# Reading the interface of a minibinder against a Ferrovibrio copper-binding protein

The target is a copper-binding protein from Ferrovibrio, possibly one domain of the full protein.

Target sequence: MKFSAFAFAAILLASAASFAQTGKTEGDIRKVDPETGKITLRHGPIEGELEMPAMSMVFQVKDASLLNRLKVGDKVAATISKEDGVFYIQSAEKK

The starting design, a helical minibinder of 75 residues: SIIAEKVRKILEMAKFFKENVDKDGLELRRDFLKEIARFFLKVMREFEQSNDPDAEEIERKAREIEKTLEEIKNQ

Folding the sequences together gives this model.
Amino acid sequence: MKFSAFAFAAILLASAASFAQTGKTEGDIRKVDPETGKITLRHGPIEGELEMPAMSMVFQVKDASLLNRLKVGDKVAATISKEDGVFYIQSAEKK
Amino acid sequence: SIIAEKVRKILEMAKFFKENVDKDGLELRRDFLKEIARFFLKVMREFEQSNDPDAEEIERKAREIEKTLEEIKNQ
Repeated sequence: MKFSAFAFAAILLASAASFAQTGKTEGDIRKVDPETGKITLRHGPIEGELEMPAMSMVFQVKDASLLNRLKVGDKVAATISKEDGVFYIQSAEKK
Repeated sequence: SIIAEKVRKILEMAKFFKENVDKDGLELRRDFLKEIARFFLKVMREFEQSNDPDAEEIERKAREIEKTLEEIKNQ
């Protein structure tokens, strides 16, 4: 039986697919750490594929401009994602 | 199972927080520990009332969660 390189490559590509879980929430900024690219957000329930209860949590920032635009005490609407055990703020807008 | 998914998520949250919390954030650590423990206990109460097929994984990961939360507390 011959195993074609194309079929093997297609299997590998399909196996390498990973899904980010995302959700939407609102919260307030508790800490901004520009040196490490992280923000601590006290958030309400996260709704969507990524379901999390209300809590305070540390997030890696996807968009570095958020580190300059957000400050402690800001209230935001945010999109949160989880990918390979890492929690991200994908986007956030001041309310 | 859904319970196993929640337990995996709790463990991921705790590990990520532990690796990323600033030692100067004592209030933030206390808040996180209180909130995550509340969620963890709710999930474990649900587990105890179930015949979940993933029970061995859930119990193993629950022990990991406890260890991780204790490590955060002791930073």

The site lies mostly on the target's strands, where Met55, Met57, Val58, Val86 and Phe87 offer a nonpolar surface. Its charged residues include Arg30, Lys31, Lys38 and Lys82, and a loop contributes Glu51, Met52 and Pro53.

All structures and binding outcomes here are computed predictions, not laboratory measurements. Each trial changes the best design so far, called the template, and is compared with it.

## Trial 1: Tyrosine in place of Phe39

Q: Phe39, on the binder's second helix, rests against target Pro53. Would tyrosine here strengthen the binder's grip?

A: Yes, predicted binding is much stronger, and the change enters the template. Tyr39 still meets Pro53, while binder Phe16 gains contact with target Val58. A hydroxyl may suit a partly exposed ring, but the contacts do not explain so large a gain.

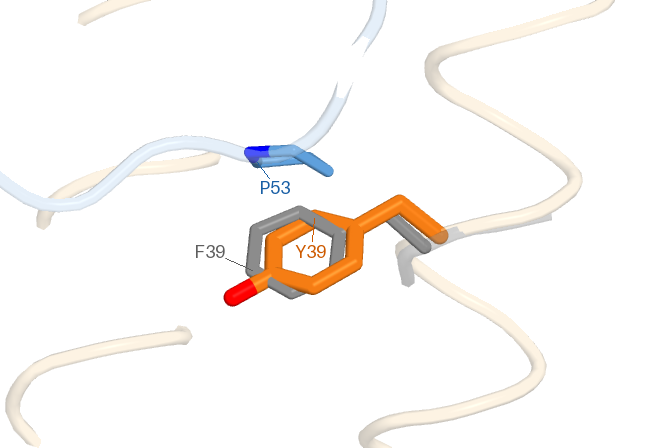
Tyrosine in place of Phe39 beside target Pro53, with the old side chain gray, the new one orange and the target blue. The close-ups each come from a single predicted structure, whose polar contacts are dashed; the text counts only contacts that most of the models share.

## Trial 2: Aspartate in place of Glu35

Q: Glu35, on the binder's second helix, lies against target Met55. Is aspartate in its place a gain, a loss or neutral for binding?

A: A predicted gain, and it is carried forward. Asp35 keeps the Met55 contact and hydrogen-bonds to the backbone of target Ser56. Glutamate makes that bond in the starting design but not in the template, so the shorter side chain may hold it more readily.

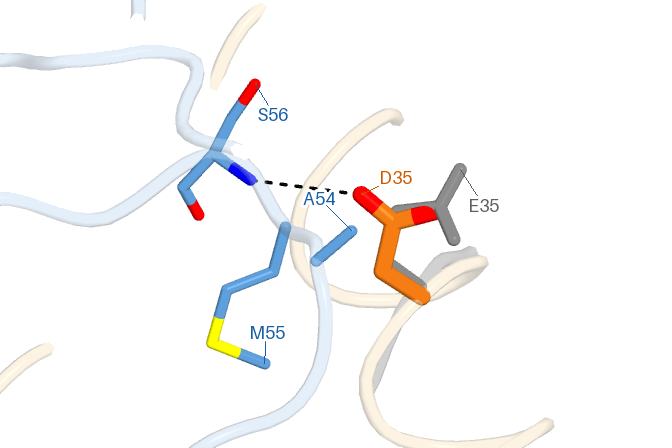
Aspartate in place of Glu35, with target Ala54, Met55 and Ser56.

## Trial 3: Tryptophan in place of Asp22

Q: Asp22, in a binder loop, forms a salt bridge with target Lys31 and sits near the like charge of target Asp33. Does tryptophan here compromise recognition?

A: Yes, predicted recognition suffers, so Asp22 stays. The indole touches target Lys31, Asp33, Lys38 and Val58 and hydrogen-bonds to Asp33. However, the Lys31 salt bridge disappears, as does the bridge from binder Asp31 to target Arg30. Added surface apparently cannot repay the lost charge pairing.

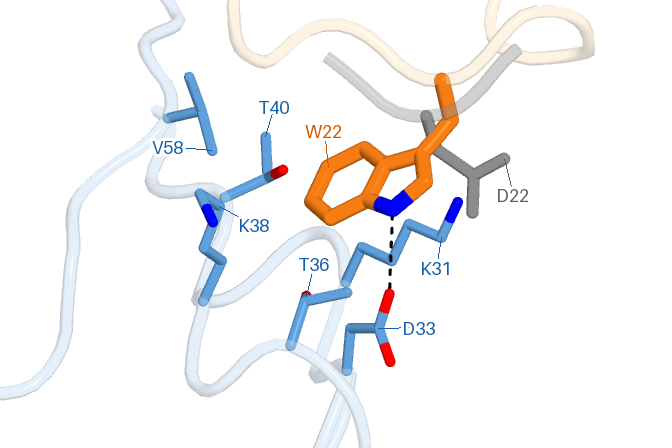
Tryptophan in place of Asp22, with target Lys31, Asp33, Lys38 and Val58.

## Trial 4: Arginine in place of Asn20

Q: Asn20, on the binder's first helix, hydrogen-bonds to target Lys38 and touches target Val58. Would arginine here likely compromise the hold?

A: Yes, the predicted hold is far weaker, and the change is dropped. The variant cannot be placed reliably on the target, leaving no contacts to read. A long, positive side chain beside Lys38 plausibly brings both crowding and repulsion.

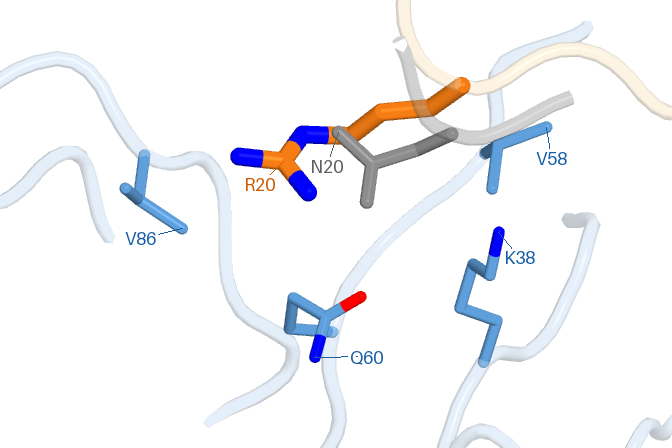
Arginine in place of Asn20, with target Lys38, Val58, Gln60 and Val86.

## Trial 5: Tyrosine in place of Phe16

Q: Phe16, on the binder's first helix, nestles among target Met57, Val58, Val86 and Phe87. What is the expected binding outcome of tyrosine here?

A: Greatly diminished binding is expected, so the template stands. Tyr16 hydrogen-bonds to the backbones of Val58 and Phe87 but stops packing against Val58, as does binder Phe17. Binder Glu12 trades contact with target Gly85 and Phe87 for Lys82. Burying a hydroxyl here probably costs more than its hydrogen bonds return.

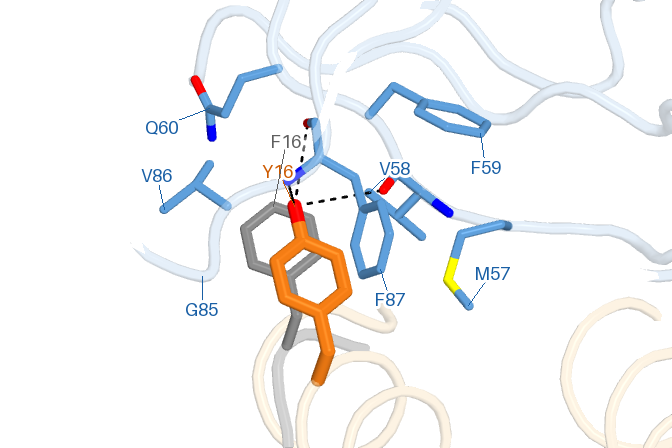
Tyrosine in place of Phe16, with target Met57, Val58, Val86 and Phe87.

## Trial 6: Aspartate in place of Gly25

Q: Gly25, in the binder's loop, has no lasting contact with the target. Would aspartate here strengthen the grip?

A: Yes, modelled binding strengthens, and Asp25 joins the template. It only grazes target Lys31, while binder Phe16 loses contact with target Met57, and binder Phe17 and Asn20 with target Val58. Attraction to the lysine or a less flexible loop could account for the gain; the contacts alone do not.

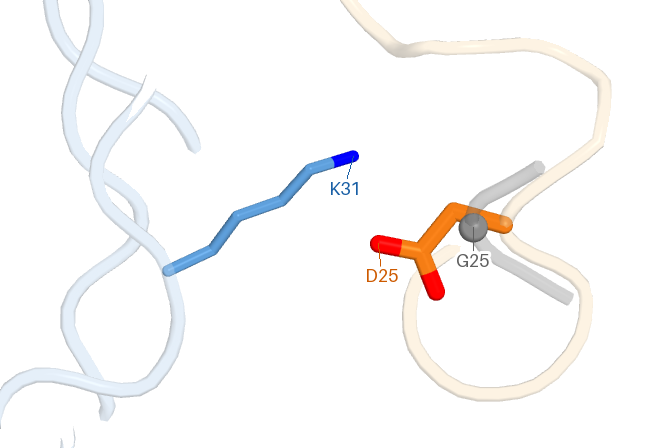
Aspartate in place of Gly25, with target Lys31.

## Trial 7: Asparagine in place of Tyr39

Q: Binder Tyr39 leans on target Pro53. Is asparagine in its place a gain, a loss or neutral?

A: A predicted loss, so tyrosine remains. Asn39 still reaches Pro53, but binder Met13 loses touch with target Met57. Aromatic faces stack well on proline rings, and a small amide is probably a poor substitute.

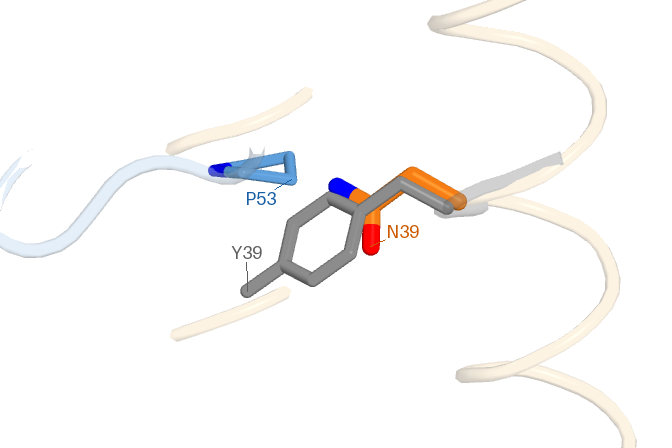
Asparagine in place of Tyr39, with target Pro53.

## Trial 8: Leucine in place of Lys61 and lysine in place of Asn74

Q: Lys61 and Asn74, on the binder's third helix, make no regular contact with the target. Do leucine at 61 and lysine at 74 together compromise recognition?

A: No, predicted recognition is essentially unaffected, and neither change is kept. Neither new residue engages the target, which likely explains the result, although binder Phe16 picks up contact with target Gln60.

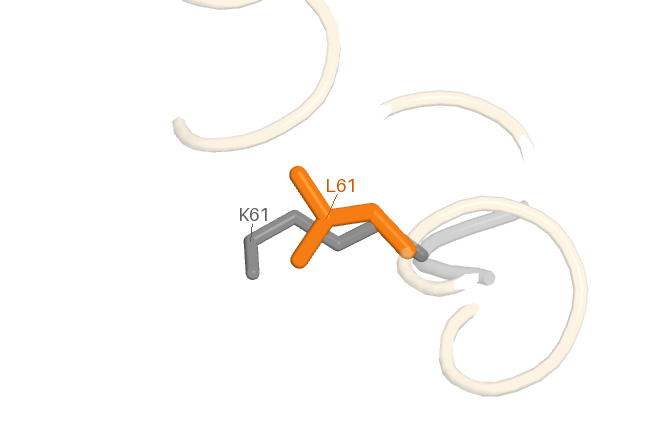
Leucine in place of Lys61, with no target residue near enough to draw.

## Trial 9: Asparagine in place of both Lys9 and Leu28

Q: Lys9, on the binder's first helix, hydrogen-bonds to the backbone of target Glu51. Leu28, on its second, touches target Thr40 and Ser56. Would asparagine at both positions likely compromise the hold?

A: Unlikely; the computed hold stays about the same, and the template is unchanged. Asn9 hydrogen-bonds to the Glu51 backbone and target Lys82, and Asn28 to Thr40 and Ser56. Binder Asp35 gains a salt bridge with target Arg42. The new polar contacts may merely replace bonds to water, or the changes may offset each other.

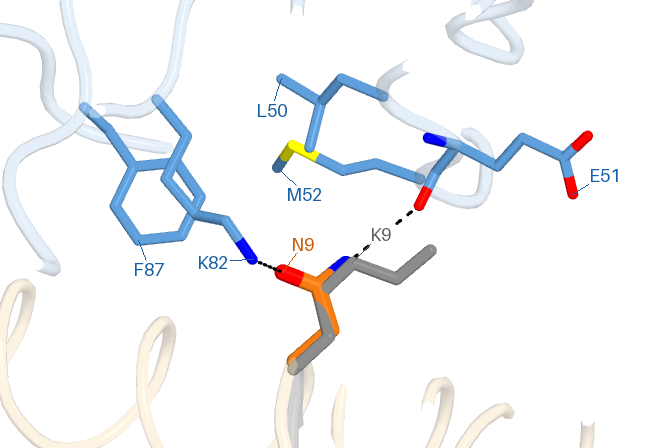
Asparagine in place of Lys9, with target Glu51, Met52, Lys82 and Phe87.

## Trial 10: Glutamate in place of Arg8 and lysine in place of Arg63

Q: Arg8 and Arg63, on the binder's first and third helices, have no steady partner on the target. What is the expected outcome of glutamate at 8 with lysine at 63?

A: Binding is expected to be about unchanged, and neither is adopted. Both new side chains also stay clear of the target, so even a charge reversal seems tolerated away from the interface.

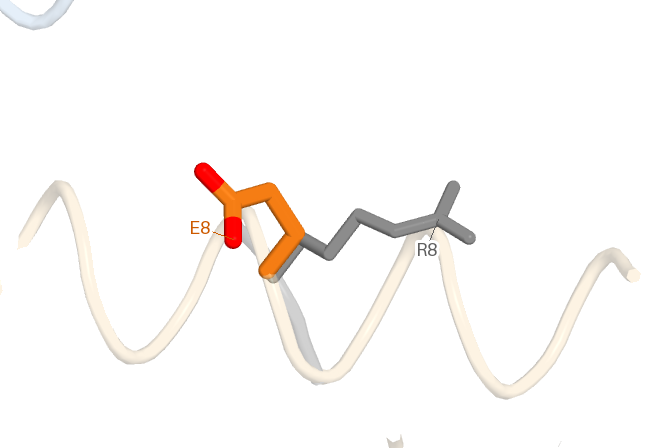
Glutamate in place of Arg8, with no target residue close enough to show.

## Trial 11: Isoleucine in place of Phe17

Q: Phe17, on the binder's first helix, presses on target Met57. Would isoleucine here strengthen the grip?

A: No, the predicted grip weakens sharply, and Phe17 stays. Ile17 touches both Met57 and target Val58, so the list of partners does not explain the loss. A flat ring may fit against methionine in a way that a branched aliphatic side chain cannot.

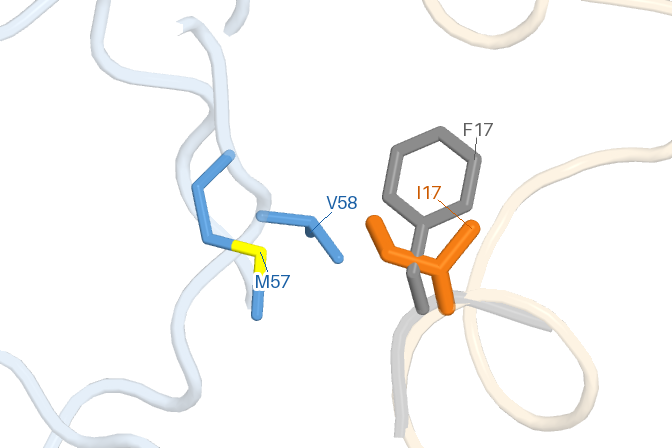
Isoleucine in place of Phe17, with target Met57 and Val58.

## Trial 12: Lysine in place of Leu28

Q: Binder Leu28 sits against target Thr40 and Ser56. Is lysine in its place a gain, a loss or neutral?

A: A large predicted loss, and the change is set aside. No dependable bound arrangement emerges, so any explanation is tentative. Target Lys31 is nearby and may repel another positive charge.

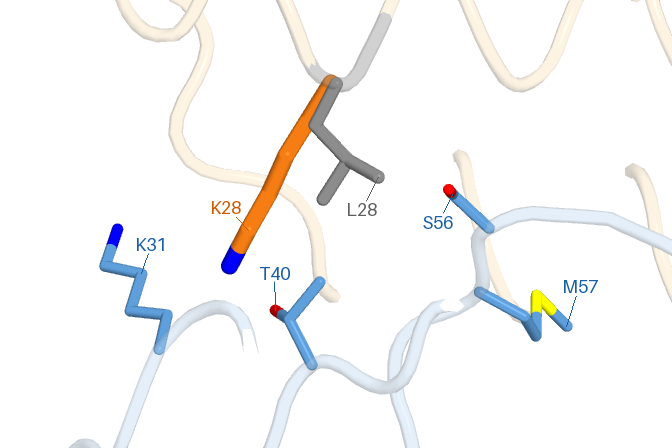
Lysine in place of Leu28, overlaid on the template's pose, with target Lys31, Thr40, Ser56 and Met57.

## Trial 13: Valine in place of Phe16

Q: In the present template, binder Phe16 contacts target Val58, Val86 and Phe87. Does valine here compromise recognition?

A: Yes, predicted recognition is severely compromised, so Phe16 is retained. Val16 touches target Met57 and Phe87 but misses Val58 and Val86. Binder Glu12 also loses Phe87, and binder Met13 loses Met57. Being nonpolar seems insufficient without the reach of the ring.

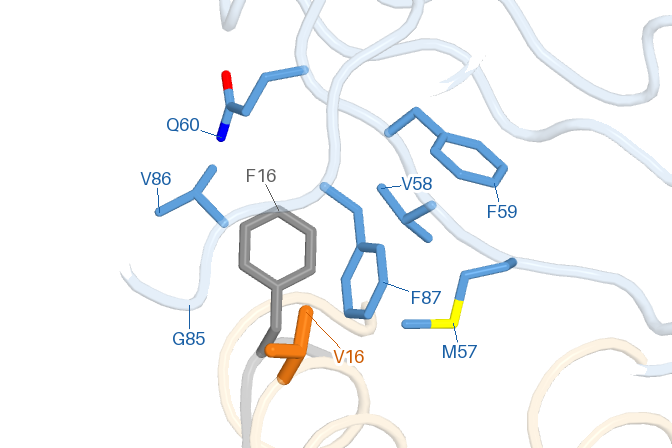
Valine in place of Phe16, with target Met57, Val58, Val86 and Phe87.

## Trial 14: Serine in place of Glu27

Q: Glu27, on the binder's second helix, forms a salt bridge with target Arg30. Would serine here likely compromise the hold?

A: Unlikely; the modelled hold is about the same, and the template keeps Glu27. Serine has no stable target contact, so the bridge seems to contribute little, perhaps because water competes for both charges.

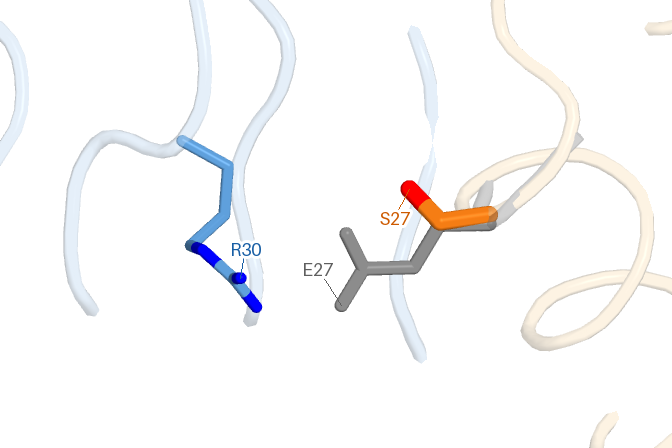
Serine in place of Glu27, with target Arg30.

## Trial 15: Aspartate in place of Lys9

Q: Binder Lys9 lies along target Glu51 and hydrogen-bonds to its backbone. What is the expected outcome of aspartate here?

A: Roughly unchanged binding is predicted, and the change is not taken up. Asp9 leaves Glu51 and forms a salt bridge with target Lys82, apparently exchanging polar interactions of similar worth.

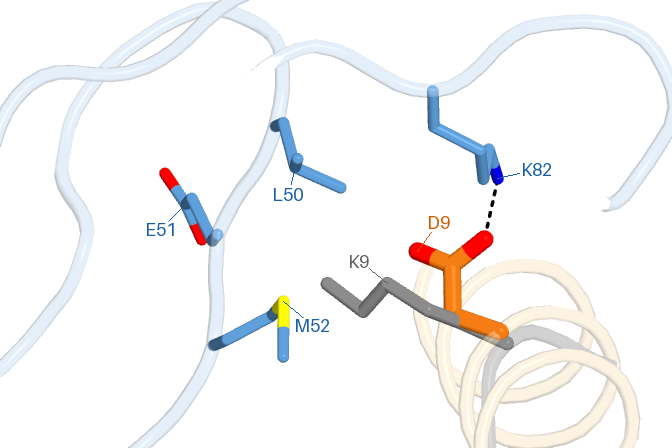
Aspartate in place of Lys9, with target Leu50, Glu51, Met52 and Lys82.

## Trial 16: Tyrosine in place of Phe16, with Asp25 present

Q: Binder Phe16 meets target Val58, Val86 and Phe87 in a template that now carries Asp25. Is tyrosine at 16 a gain, a loss or neutral in this setting?

A: A predicted loss again, so phenylalanine stays. Tyr16 touches target Met57, Val86 and Phe87, and swaps packing against Val58 for a hydrogen bond to its backbone. Binder Glu12 again loses Phe87. The repeat suggests that this spot accommodates a hydroxyl poorly.

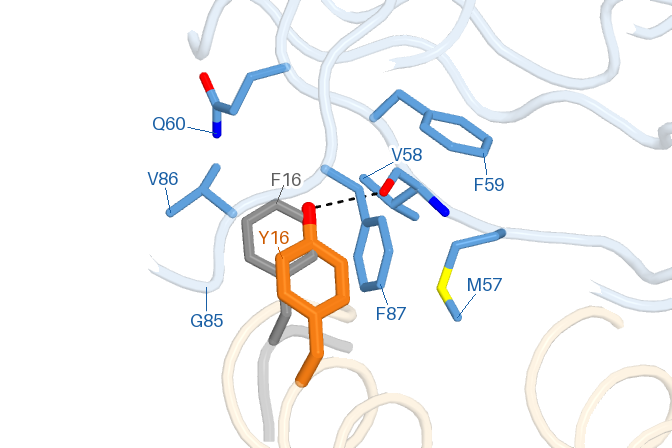
Tyrosine in place of Phe16, with target Met57, Val58, Gln60, Val86 and Phe87.

## Trial 17: Tyrosine in place of Asn20

Q: Binder Asn20 touches target Lys38 and hydrogen-bonds to it. Does tyrosine here compromise recognition?

A: Yes, computed recognition is far poorer, and Asn20 remains. Tyr20 still lies against Lys38, but the hydrogen bond now comes from the binder's backbone. Together with the arginine result, this suggests a need for a compact side chain that can itself accept a bond from the lysine.

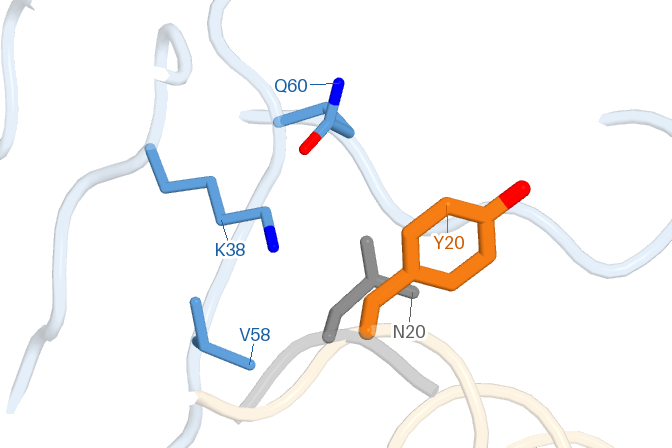
Tyrosine in place of Asn20, with target Lys38, Val58 and Gln60.

## Trial 18: Leucine in place of Lys9 and alanine in place of Leu28

Q: Binder Lys9 bonds to the backbone of target Glu51, and binder Leu28 touches target Thr40 and Ser56. Would leucine at 9 with alanine at 28 likely compromise the hold?

A: Unlikely; the hold is predicted to tighten, and both changes enter the template. Leu9 settles against target Lys82 and Phe87, while Ala28 has no persistent contact. Binder Phe16 and Asn20 now engage target Gln60, and binder Phe17 regains target Val58. Leucine may extend the nonpolar interface and alanine may make room, but neither is tested alone, so the credit belongs to the pair.

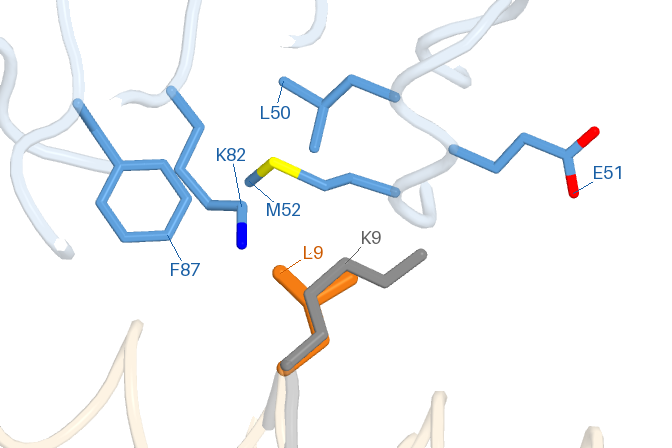
Leucine in place of Lys9, with target Glu51, Met52, Lys82 and Phe87.

## Trial 19: Glutamine in place of Glu27

Q: Binder Glu27 still pairs with target Arg30. Would glutamine, similar in size but uncharged, strengthen the grip?

A: No, predicted binding stays roughly where it was, and the template stands. Gln27 finds no regular partner on the target. As with serine, the salt bridge appears dispensable.

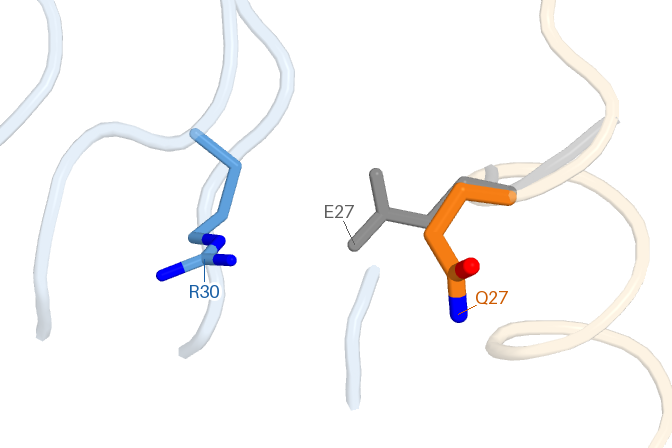
Glutamine in place of Glu27, with target Arg30.

## The best design and what this target wants

The best design is the template from trial 18: SIIAEKVRLILEMAKFFKENVDKDDLEARRDFLKDIARYFLKVMREFEQSNDPDAEEIERKAREIEKTLEEIKNQ

It differs from the start by Leu9, Asp25, Ala28, Asp35 and Tyr39. Its predicted binding is far better, and its interface is modelled with confidence.

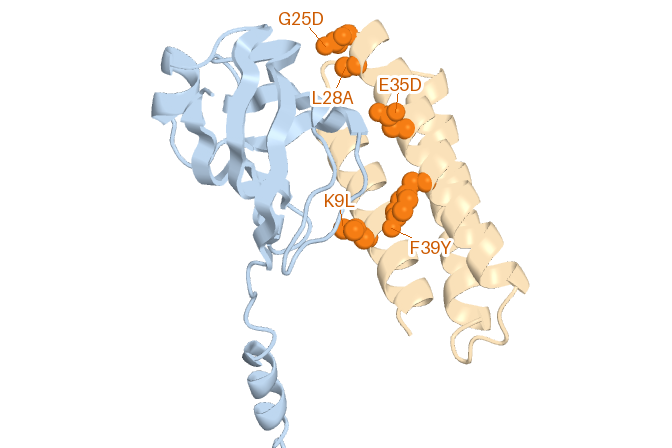
The whole final complex, with the target pale blue, the binder pale orange and the side chains that differ from the start as orange spheres.

The predictions favor a nonpolar center on the binder's first helix. Phe16 covers target Val58, Gln60, Val86 and Phe87, and Phe17 covers target Met57 and Val58; phenylalanine outperforms every replacement tried at either position. Binder Met13, never varied, lies among the target's methionines.

Around that center, they favor a compact amide at binder position 20 for target Lys38, and aspartates at 22 and 25, both of which form salt bridges with target Lys31 in the best design. On the second helix, they favor a short acid at 35 for the backbone of target Ser56 and tyrosine at 39 for target Pro53. Leucine at 9 and alanine at 28 are favored as a pair, while the charge at 27 and the tested positions outside the interface matter little.

On the binder, the predictions argue against a hydroxyl or a small side chain at 16, losing the ring at 17 or 39, bulky replacements at 20 or 22, and positive charge at 20 or 28 near the target's lysines. Extra contacts alone are a poor guide, since several variants gain them and still lose predicted binding.